# Mutating a minibinder against a Bacillales acetyltransferase

A protein surface that mixes charges with aromatic rings poses a difficult chemical problem. Covering the rings can release ordered water, but covering nearby charges costs energy unless they receive new polar partners. The site on this target, a GNAT superfamily N-acetyltransferase from Bacillales, was such a mixture, and the binder was a helical miniprotein of 71 residues. All structures and outcomes described here were predicted by computation, and none was measured.

Target sequence: MQSTFTLRTASASDKERLATLRMKVMAPDFERHGLESERVQEYFNKKFDPSLTYIIESEDIFVGCISVKPEDNGHHIEHFYIKPEYQGKGFGSNVLKHIMDENYAKGEVLSLAVFKGSASKAFYEKYGFEVVDEESFVDWLRFTYK

Starting binder sequence: DRETREAAAELERDLERAAPRDPHARFSLGKIRRAKRLPDREARGAFRRTAFTAFYGLGIRSPGVDLLFNL

The two are predicted to dock like this:
């Protein structure tokens, strides 16, 4: 049994649906750190770029999203959300492995941030991400291609 | 580069103003002061991360923060 998926590039019309999904998936992290709803929504509105965002689909059904932004020495993952009803089915790990394979370049890095207290940290560490910097409420993680 | 360094200096001043009343601002102030001493390549990432915290946690919405977001 495998969780098959396809990726399509997002468009501006996906923004509202993804903003809603984000608030649902990230609510525990936002509440844990006392982050105001208006401020966290403003961050998404400023940073969301449909040309760098993929919609994750399974049999043409919306499953989630992932954004991959080019940087000087690699890429940065953000906005990686899986709908709650599709969590625990291997979509997250399969998509992450796919992105890690697609962006391979020896010596480059793949980076991301996780909120302190999030179960996502252990997930990324399992795939070889390591903490490289900390802020007051986030850890910054990095994977380096060999 | 000079533009990035000027944005960081602006953010540092914003953080200095907030630091007396906000522990997150004090933490970020230490971070950005350390980052200013780094070579450009290393500093760029640190500036971006500090701008993230300033925006998310402190609500700072200055032109310097906007520039640093896009590093």
């Amino acid at each position: 049994m495998q969780s098959t998926f396809t990726l399509r590039t997002a468009s501006a019309s996906d923004k509202e649906r993804l903003a809603t999904l984000r608030m649902k998936v990230m609510a525990p992290d936002f509440e844990r750190h006392g982050l105001e709803s208006e401020r966290v929504q403003e961050y998404f509105n400023k940073k969301f770029d449909p040309s760098l965002t993929y919609i994750i689909e399974s049999e043409d059904i919306f499953v989630g999203c992932i954004s991959v932004k080019p940087e000087d020495n690699g890429h940065h993952i953000e906005h990686f959300y899986i709908k709650p009803e599709y969590q625990g089915k291997g979509f997250g790990s399969n998509v992450l492995k796919h992105i890690m394979d697609e962006n391979y370049a020896k010596g480059e890095v793949l980076s991301l941030a996780v909120f302190k207290g999030s179960a996502s940290k252990a997930f990324y560490e399992k795939y070889g991400f390591e903490v490289v910097d900390e802020e007051s409420f986030v850890d910054w993680l990095r994977f380096t291609y060999k | 580069d000079r533009e990035t360094r000027e944005a960081a200096a602006e953010l540092e001043r914003d953080l200095e103003r907030a630091a007396p009343r906000d522990p997150h601002a004090r933490f970020s102030l230490g971070k950005i002061r350390r980052a200013k001493r780094l070579p450009d390549r290393e500093a760029r990432g640190a500036f971006r991360r500090t701008a993230f915290t300033a925006f998310y946690g402190l609500g700072i919405r200055s032109p310097g923060v906007d520039l640093l977001f896009n590093l």

On the target, a helical stretch presented Arg39, Glu42, Tyr43, Lys46 and Lys47. Nearby, a strand and loop segment carried the acidic Asp133 and Glu135, along with Ser136 and the nonpolar Phe137, Val138 and Trp140. Binder helix 3 spanned both regions, with helix 2 and helix 4 on its flanks. Each round mutated the best design so far and was compared with it.

## Round 1: R48Y

Arg48, in binder helix 3, formed a salt bridge with the target's Glu71. Tyrosine was predicted to be tolerated, with little change in rank, and was not kept. Its ring rested against target Trp140, so aromatic contact may have roughly repaid the lost ion pair.

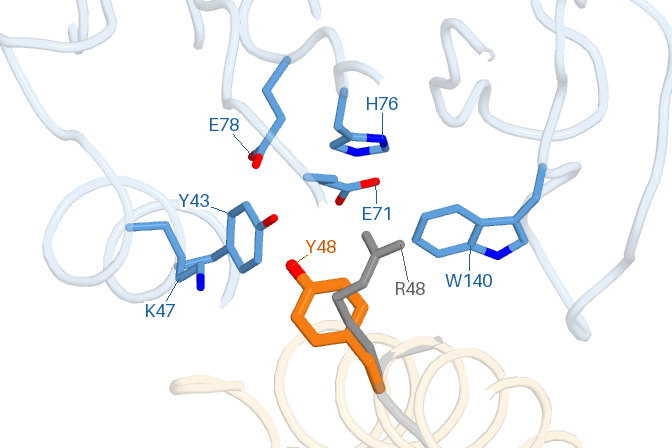
R48Y near target Glu71 and Trp140, with the old side chain in gray, the new one in orange and target residues in blue. Dashes in these pictures mark polar contacts in a single prediction; a bond that most other predictions lack is treated as absent in the text.

## Round 2: R49F/D66E

The binder's Arg49, in helix 3, paired with target Asp133 and lay against Trp140, while Asp66 in helix 4 paired with target Lys46. The double mutant ranked about the same, and the starting design stayed. The variant could not be placed reliably on the target, so the tie was no evidence that either new side chain fitted.

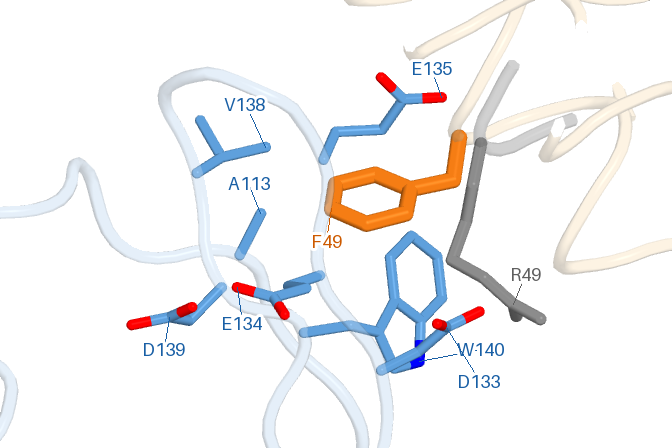
R49F among target Asp133, Glu135 and Trp140.

## Round 3: F55W

Phe55, in binder helix 3, lay across the target's Glu42, Tyr43 and Lys46. With tryptophan the modelled interaction got stronger, and F55W was carried forward.

The indole touched the same three residues, and its broader face probably covered the tyrosine and the aliphatic parts of the charged side chains more fully. Elsewhere, binder Asn70 gained a hydrogen bond to target Lys47, while Asp66 lost its salt bridge to target Lys46.

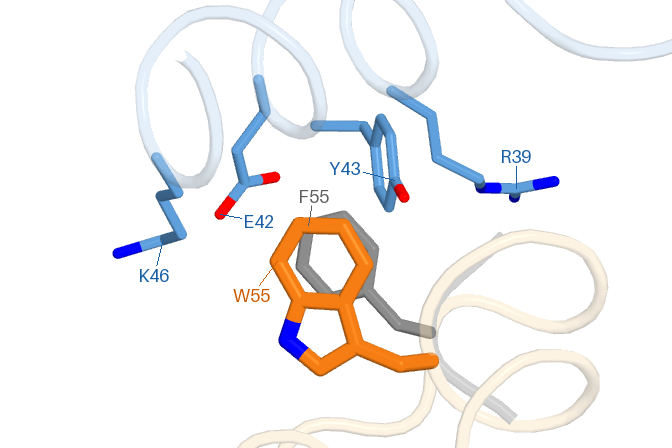
F55W beside target Arg39, Glu42, Tyr43 and Lys46.

## Round 4: L58E

Leu58, in binder helix 3, only grazed the target's Arg39. Glutamate left the ranking essentially unchanged and was not retained. It too merely brushed Arg39, apparently without getting close enough for a useful salt bridge.

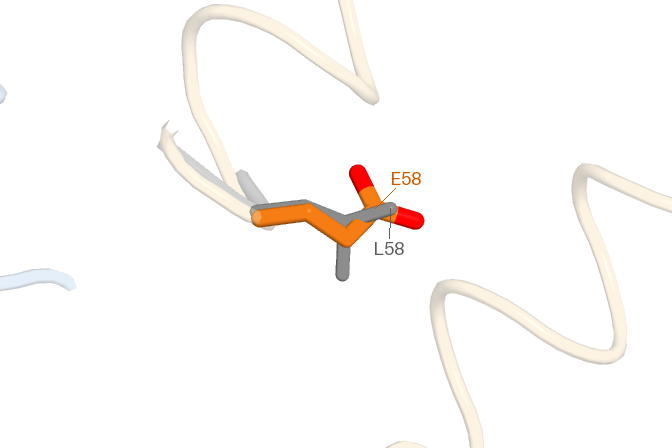
L58E, with no target residue near enough to be drawn.

## Round 5: T53D/F69I

Thr53, in binder helix 3, hydrogen-bonded to target Glu135 and touched Phe137. Phe69, in helix 4, contacted target Tyr43 and Lys47. The calculation favored the pair, which became part of the best design so far.

Asp53 hydrogen-bonded to the target backbone at Ser136, Phe137 and Val138. A loop's backbone NH groups can cradle a carboxylate, which plausibly outweighed the repulsion from nearby Glu135. Ile69 gave up the Tyr43 contact but preserved a backbone hydrogen bond to Lys47. This round could not divide the credit between the two mutations.

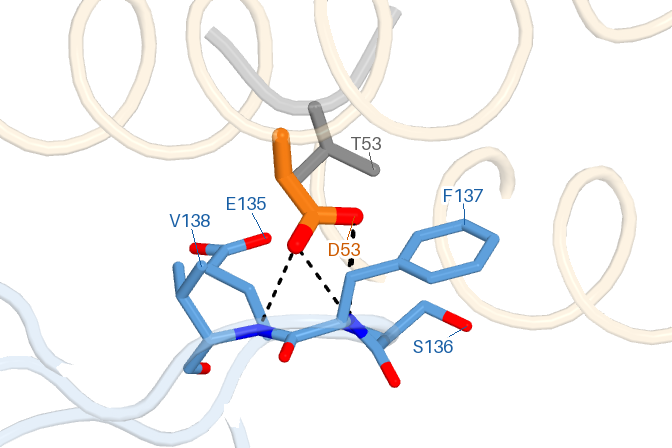
T53D beside target Glu135, Ser136, Phe137 and Val138.

## Round 6: R49L/N70Q

Binder Arg49 now touched target Asp133, Glu135 and Trp140, still forming its salt bridge with Asp133. Near the binder's C-terminus, Asn70 hydrogen-bonded to target Lys47. Predicted affinity fell sharply, and both mutations were dropped.

No dependable binding arrangement emerged. Removing a positive charge from an acidic patch may have contributed, but N70Q could also have been responsible, and the earlier variant containing R49F had shown no such fall.

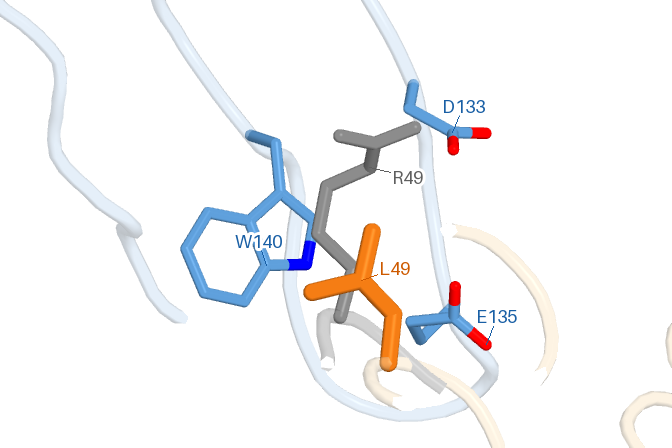
R49L near target Asp133, Glu135 and Trp140.

## Round 7: Y56K/G57D

Tyr56, in binder helix 3, sat among the target's Val40, Tyr43 and Phe115, hydrogen-bonding to Arg22 and, through its backbone, to Arg39. Its neighbor Gly57 lightly touched target Leu35, Arg39 and Phe137. The pair was predicted to be severely damaging and was discarded.

The variant's position on the target was uncertain. Putting two charges into largely nonpolar surroundings, while removing an aromatic ring, was a likely cause, although neither mutation was tested alone.

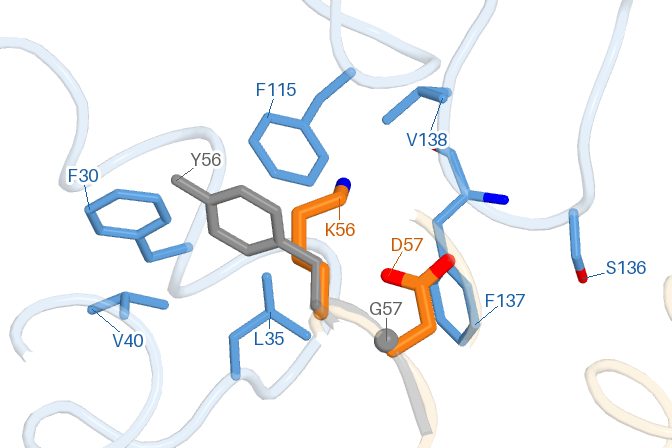
Y56K/G57D laid onto the earlier design's pose, near target Leu35, Val40, Phe115 and Phe137.

## Round 8: K31E/R49K

From binder helix 2, Lys31 formed salt bridges with target Asp133 and Glu135 and a hydrogen bond to the Glu134 backbone. Binder Arg49 also paired with Asp133 and touched Glu135 and Trp140. This variant ranked far lower and was set aside.

Lys49 reproduced the arginine's contacts, whereas Glu31 lost those bonds and placed a negative charge near Glu135. The charge reversal was therefore the likelier cause, though it was not isolated.

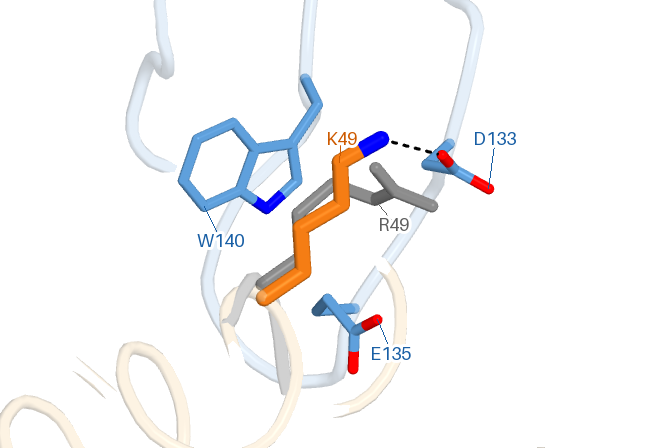
R49K next to target Asp133, Glu135 and Trp140.

## Round 9: T50Y

The hydroxyl-bearing Thr50, in binder helix 3, made a hydrogen bond to target Glu135. Tyrosine was strongly disfavored by the calculation, so threonine remained. The model gave no trustworthy placement, but a bulky ring may have crowded the target loop while carrying its hydroxyl too far out to replace the original bond.

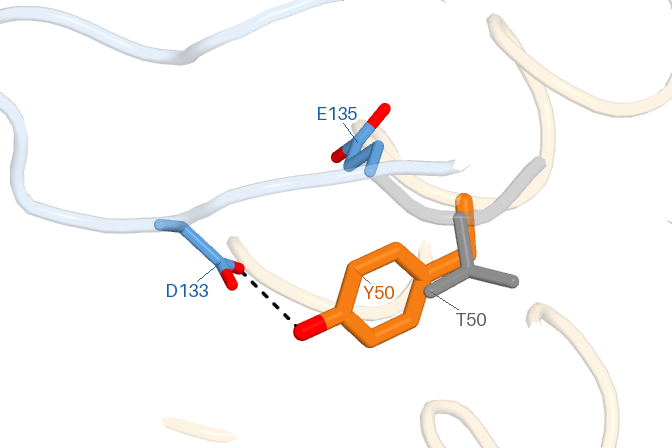
T50Y near target Asp133 and Glu135.

## Round 10: F52S

Phe52, in binder helix 3, nestled against the target's Tyr43, Val138 and Trp140. Serine was predicted to be advantageous, and F52S joined the best design so far.

Ser52 hydrogen-bonded to Tyr43 and no longer reached the other two residues. Binder Trp55, Asp66 and Ile69 all gained contact with target Lys46, while Arg49 lost its salt bridge to target Asp133. The smaller side chain may have let the binder settle closer to the target helix, a reminder that a large hydrophobic residue need not be the best fit for a hydrophobic patch.

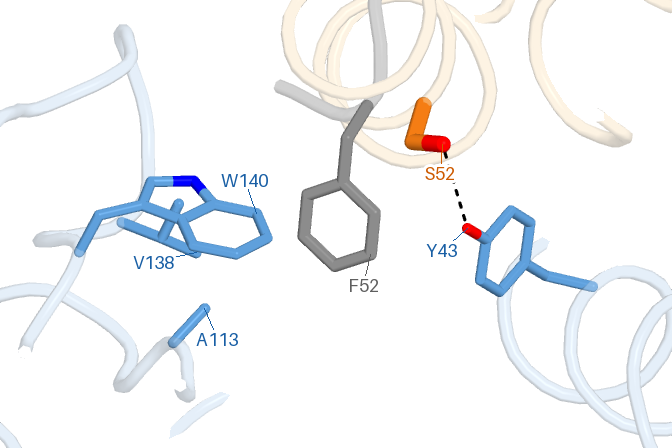
F52S beside target Tyr43, Val138 and Trp140.

## Round 11: V65F

Val65, in binder helix 4, had no consistent contact with the target. With phenylalanine the modelled interaction got weaker, and the mutation was rejected. The ring reached target Lys46, but binder Trp55 and Asp66 lost contact with that lysine, suggesting that the new contact displaced more useful ones.

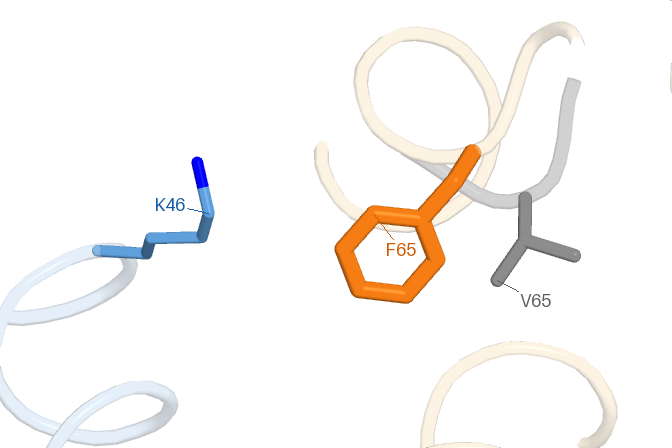
V65F beside target Lys46.

## Round 12: G30E/G45R

Neither Gly30 in binder helix 2 nor Gly45 in helix 3 touched the target consistently. Predicted affinity rose when both were replaced, and the pair was carried forward.

The new side chains made no lasting target contacts either. Binder Arg41 gained contact with target Asp72, and Lys31 lost its salt bridge to target Glu135, but these shifts did not clearly explain the gain. Glycine is a poor helix former, so either replacement may have steadied the binder's fold.

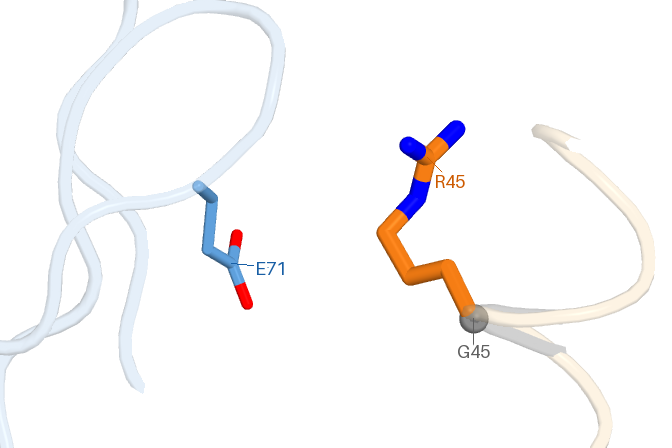
G45R with target Glu71 nearby.

## Round 13: L58V

By this stage, binder Leu58 leaned against the target's Phe137. The valine variant ranked lower and was not kept. Val58 only skimmed Phe137 and Arg39, so its shorter reach probably cost a useful nonpolar contact. The tolerance of glutamate in round 4 dated from a design in which Leu58 had not yet engaged that ring.

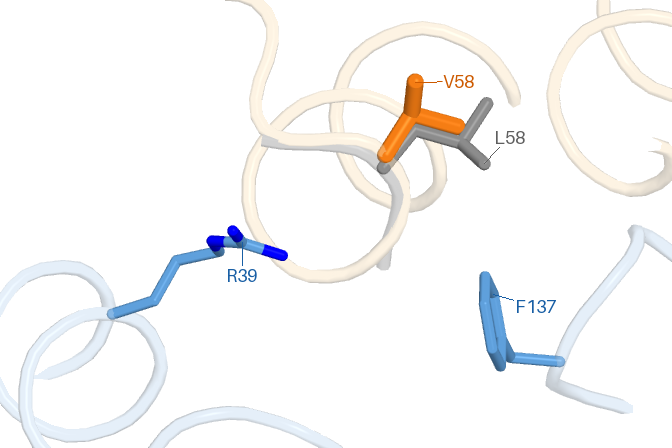
L58V near target Arg39 and Phe137.

## Round 14: D53N

Binder Asp53 hydrogen-bonded to the backbone of target Ser136 and Phe137, close to the like charge of Glu135. The calculation disfavored asparagine, so aspartate stayed.

Asn53 removed the repulsion and hydrogen-bonded to Glu135 and Ser136, but retained a bond to the backbone only at Phe137. This single mutation suggested that a charged acceptor for the loop backbone was worth more than relief from the neighboring acid.

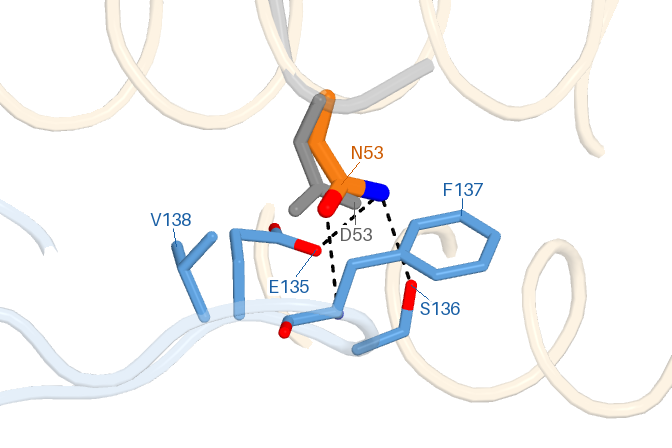
D53N beside target Glu135, Ser136, Phe137 and Val138.

## Round 15: A18H/L58P

Ala18, in binder helix 1, made no regular target contact, while binder Leu58 rested on target Phe137. The modelled interaction became much weaker, and the variant was abandoned.

His18 stayed clear of the target, and Pro58 lost Phe137, only brushing Arg39. Proline also lacks a backbone NH and may have distorted the end of helix 3, making it the more plausible culprit.

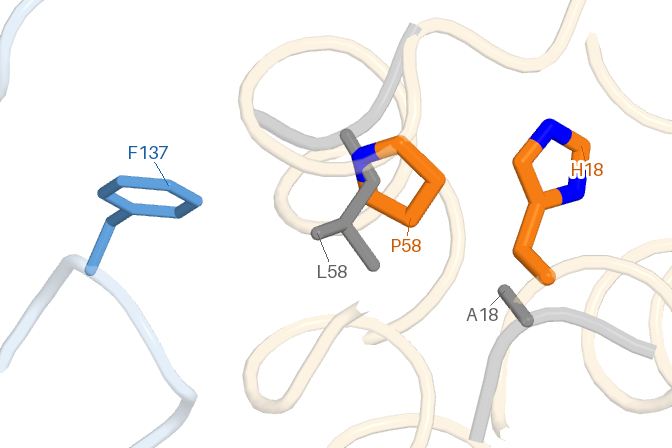
L58P and A18H, shown with target Phe137.

## Round 16: A18H/K36L

The binder's Ala18 and Lys36, in helices 1 and 2, both lacked persistent target contacts. Histidine and leucine were predicted to be tolerated but brought no clear gain, and were not adopted. Neither engaged the target. Because A18H appeared harmless here, the previous round's loss most likely came from L58P.

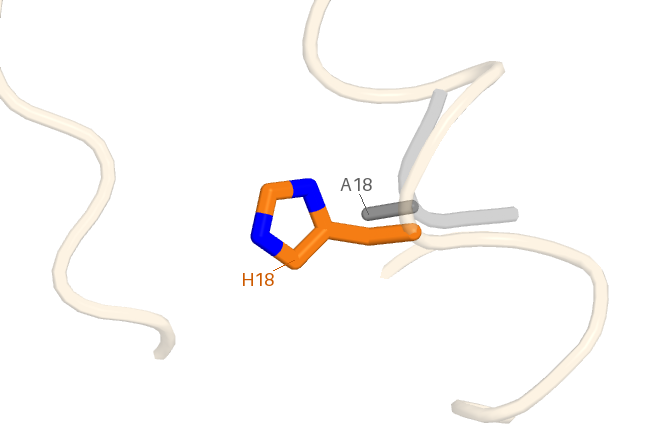
A18H, with no target residue close enough to show.

## Round 17: E6R

Glu6, in binder helix 1, lay outside the interface. Reversing its charge left predicted affinity about level, and glutamate was retained. Arg6 did not engage the target either, which probably explained the indifference, although binder Lys31 regained its salt bridge to target Glu135.

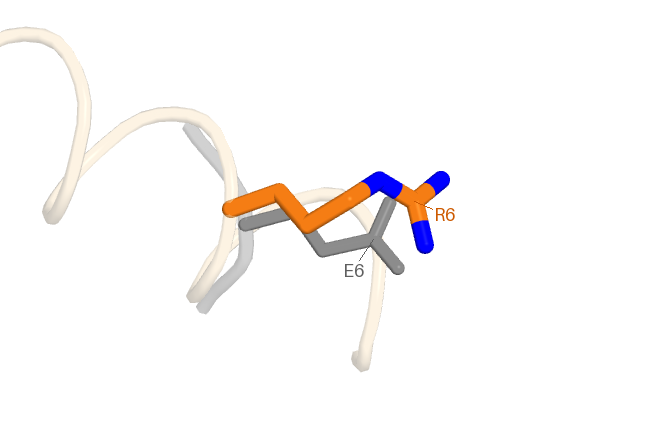
E6R, with no target residue within drawing range.

## The final design and what this target wants

The overall best design came from round 12 and carried G30E/G45R/F52S/T53D/F55W/F69I. It ranked far higher than the start, and its interface was predicted with confidence.

Final binder sequence: DRETREAAAELERDLERAAPRDPHARFSLEKIRRAKRLPDREARRAFRRTASDAWYGLGIRSPGVDLLINL

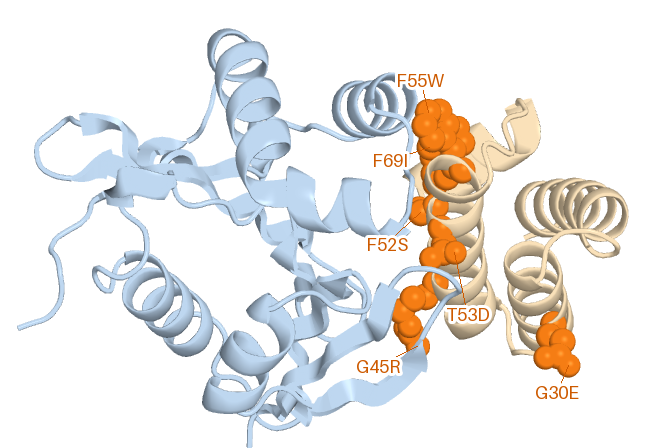
The final complex, with the target in pale blue, the binder in pale orange and side chains that differ from the start as orange spheres.

The predictions favored an interface centered on binder helix 3. Facing the target's helical stretch, they preferred a small hydroxyl at position 52 to bond with Tyr43 and a broad aromatic at 55 to cover Glu42, Tyr43 and Lys46. Tyr56, against target Tyr43 and Phe115, appeared worth preserving.

Along the target's acidic segment and its loop, the calculations favored aspartate at binder position 53 for the backbone, a compact threonine at 50 for Glu135 and leucine at 58 for Phe137. A positive charge at 31 appeared to suit target Asp133, while the needs of position 49 remained unresolved. At the margins, binder Arg41, Arg48, Arg61 and Asp66 paired with target Asp72, Glu71, Glu42 and Lys46, respectively, though the bridge from Arg48 seemed replaceable. Replacing the helical glycines at 30 and 45 was favored as a pair.

The predictions argued against large rings at binder positions 50, 52 and 65, a neutral amide at 53, and valine or proline at 58. With less certainty, because the mutations came in pairs, they also argued against an acid at 31 and against charges at 56 and 57.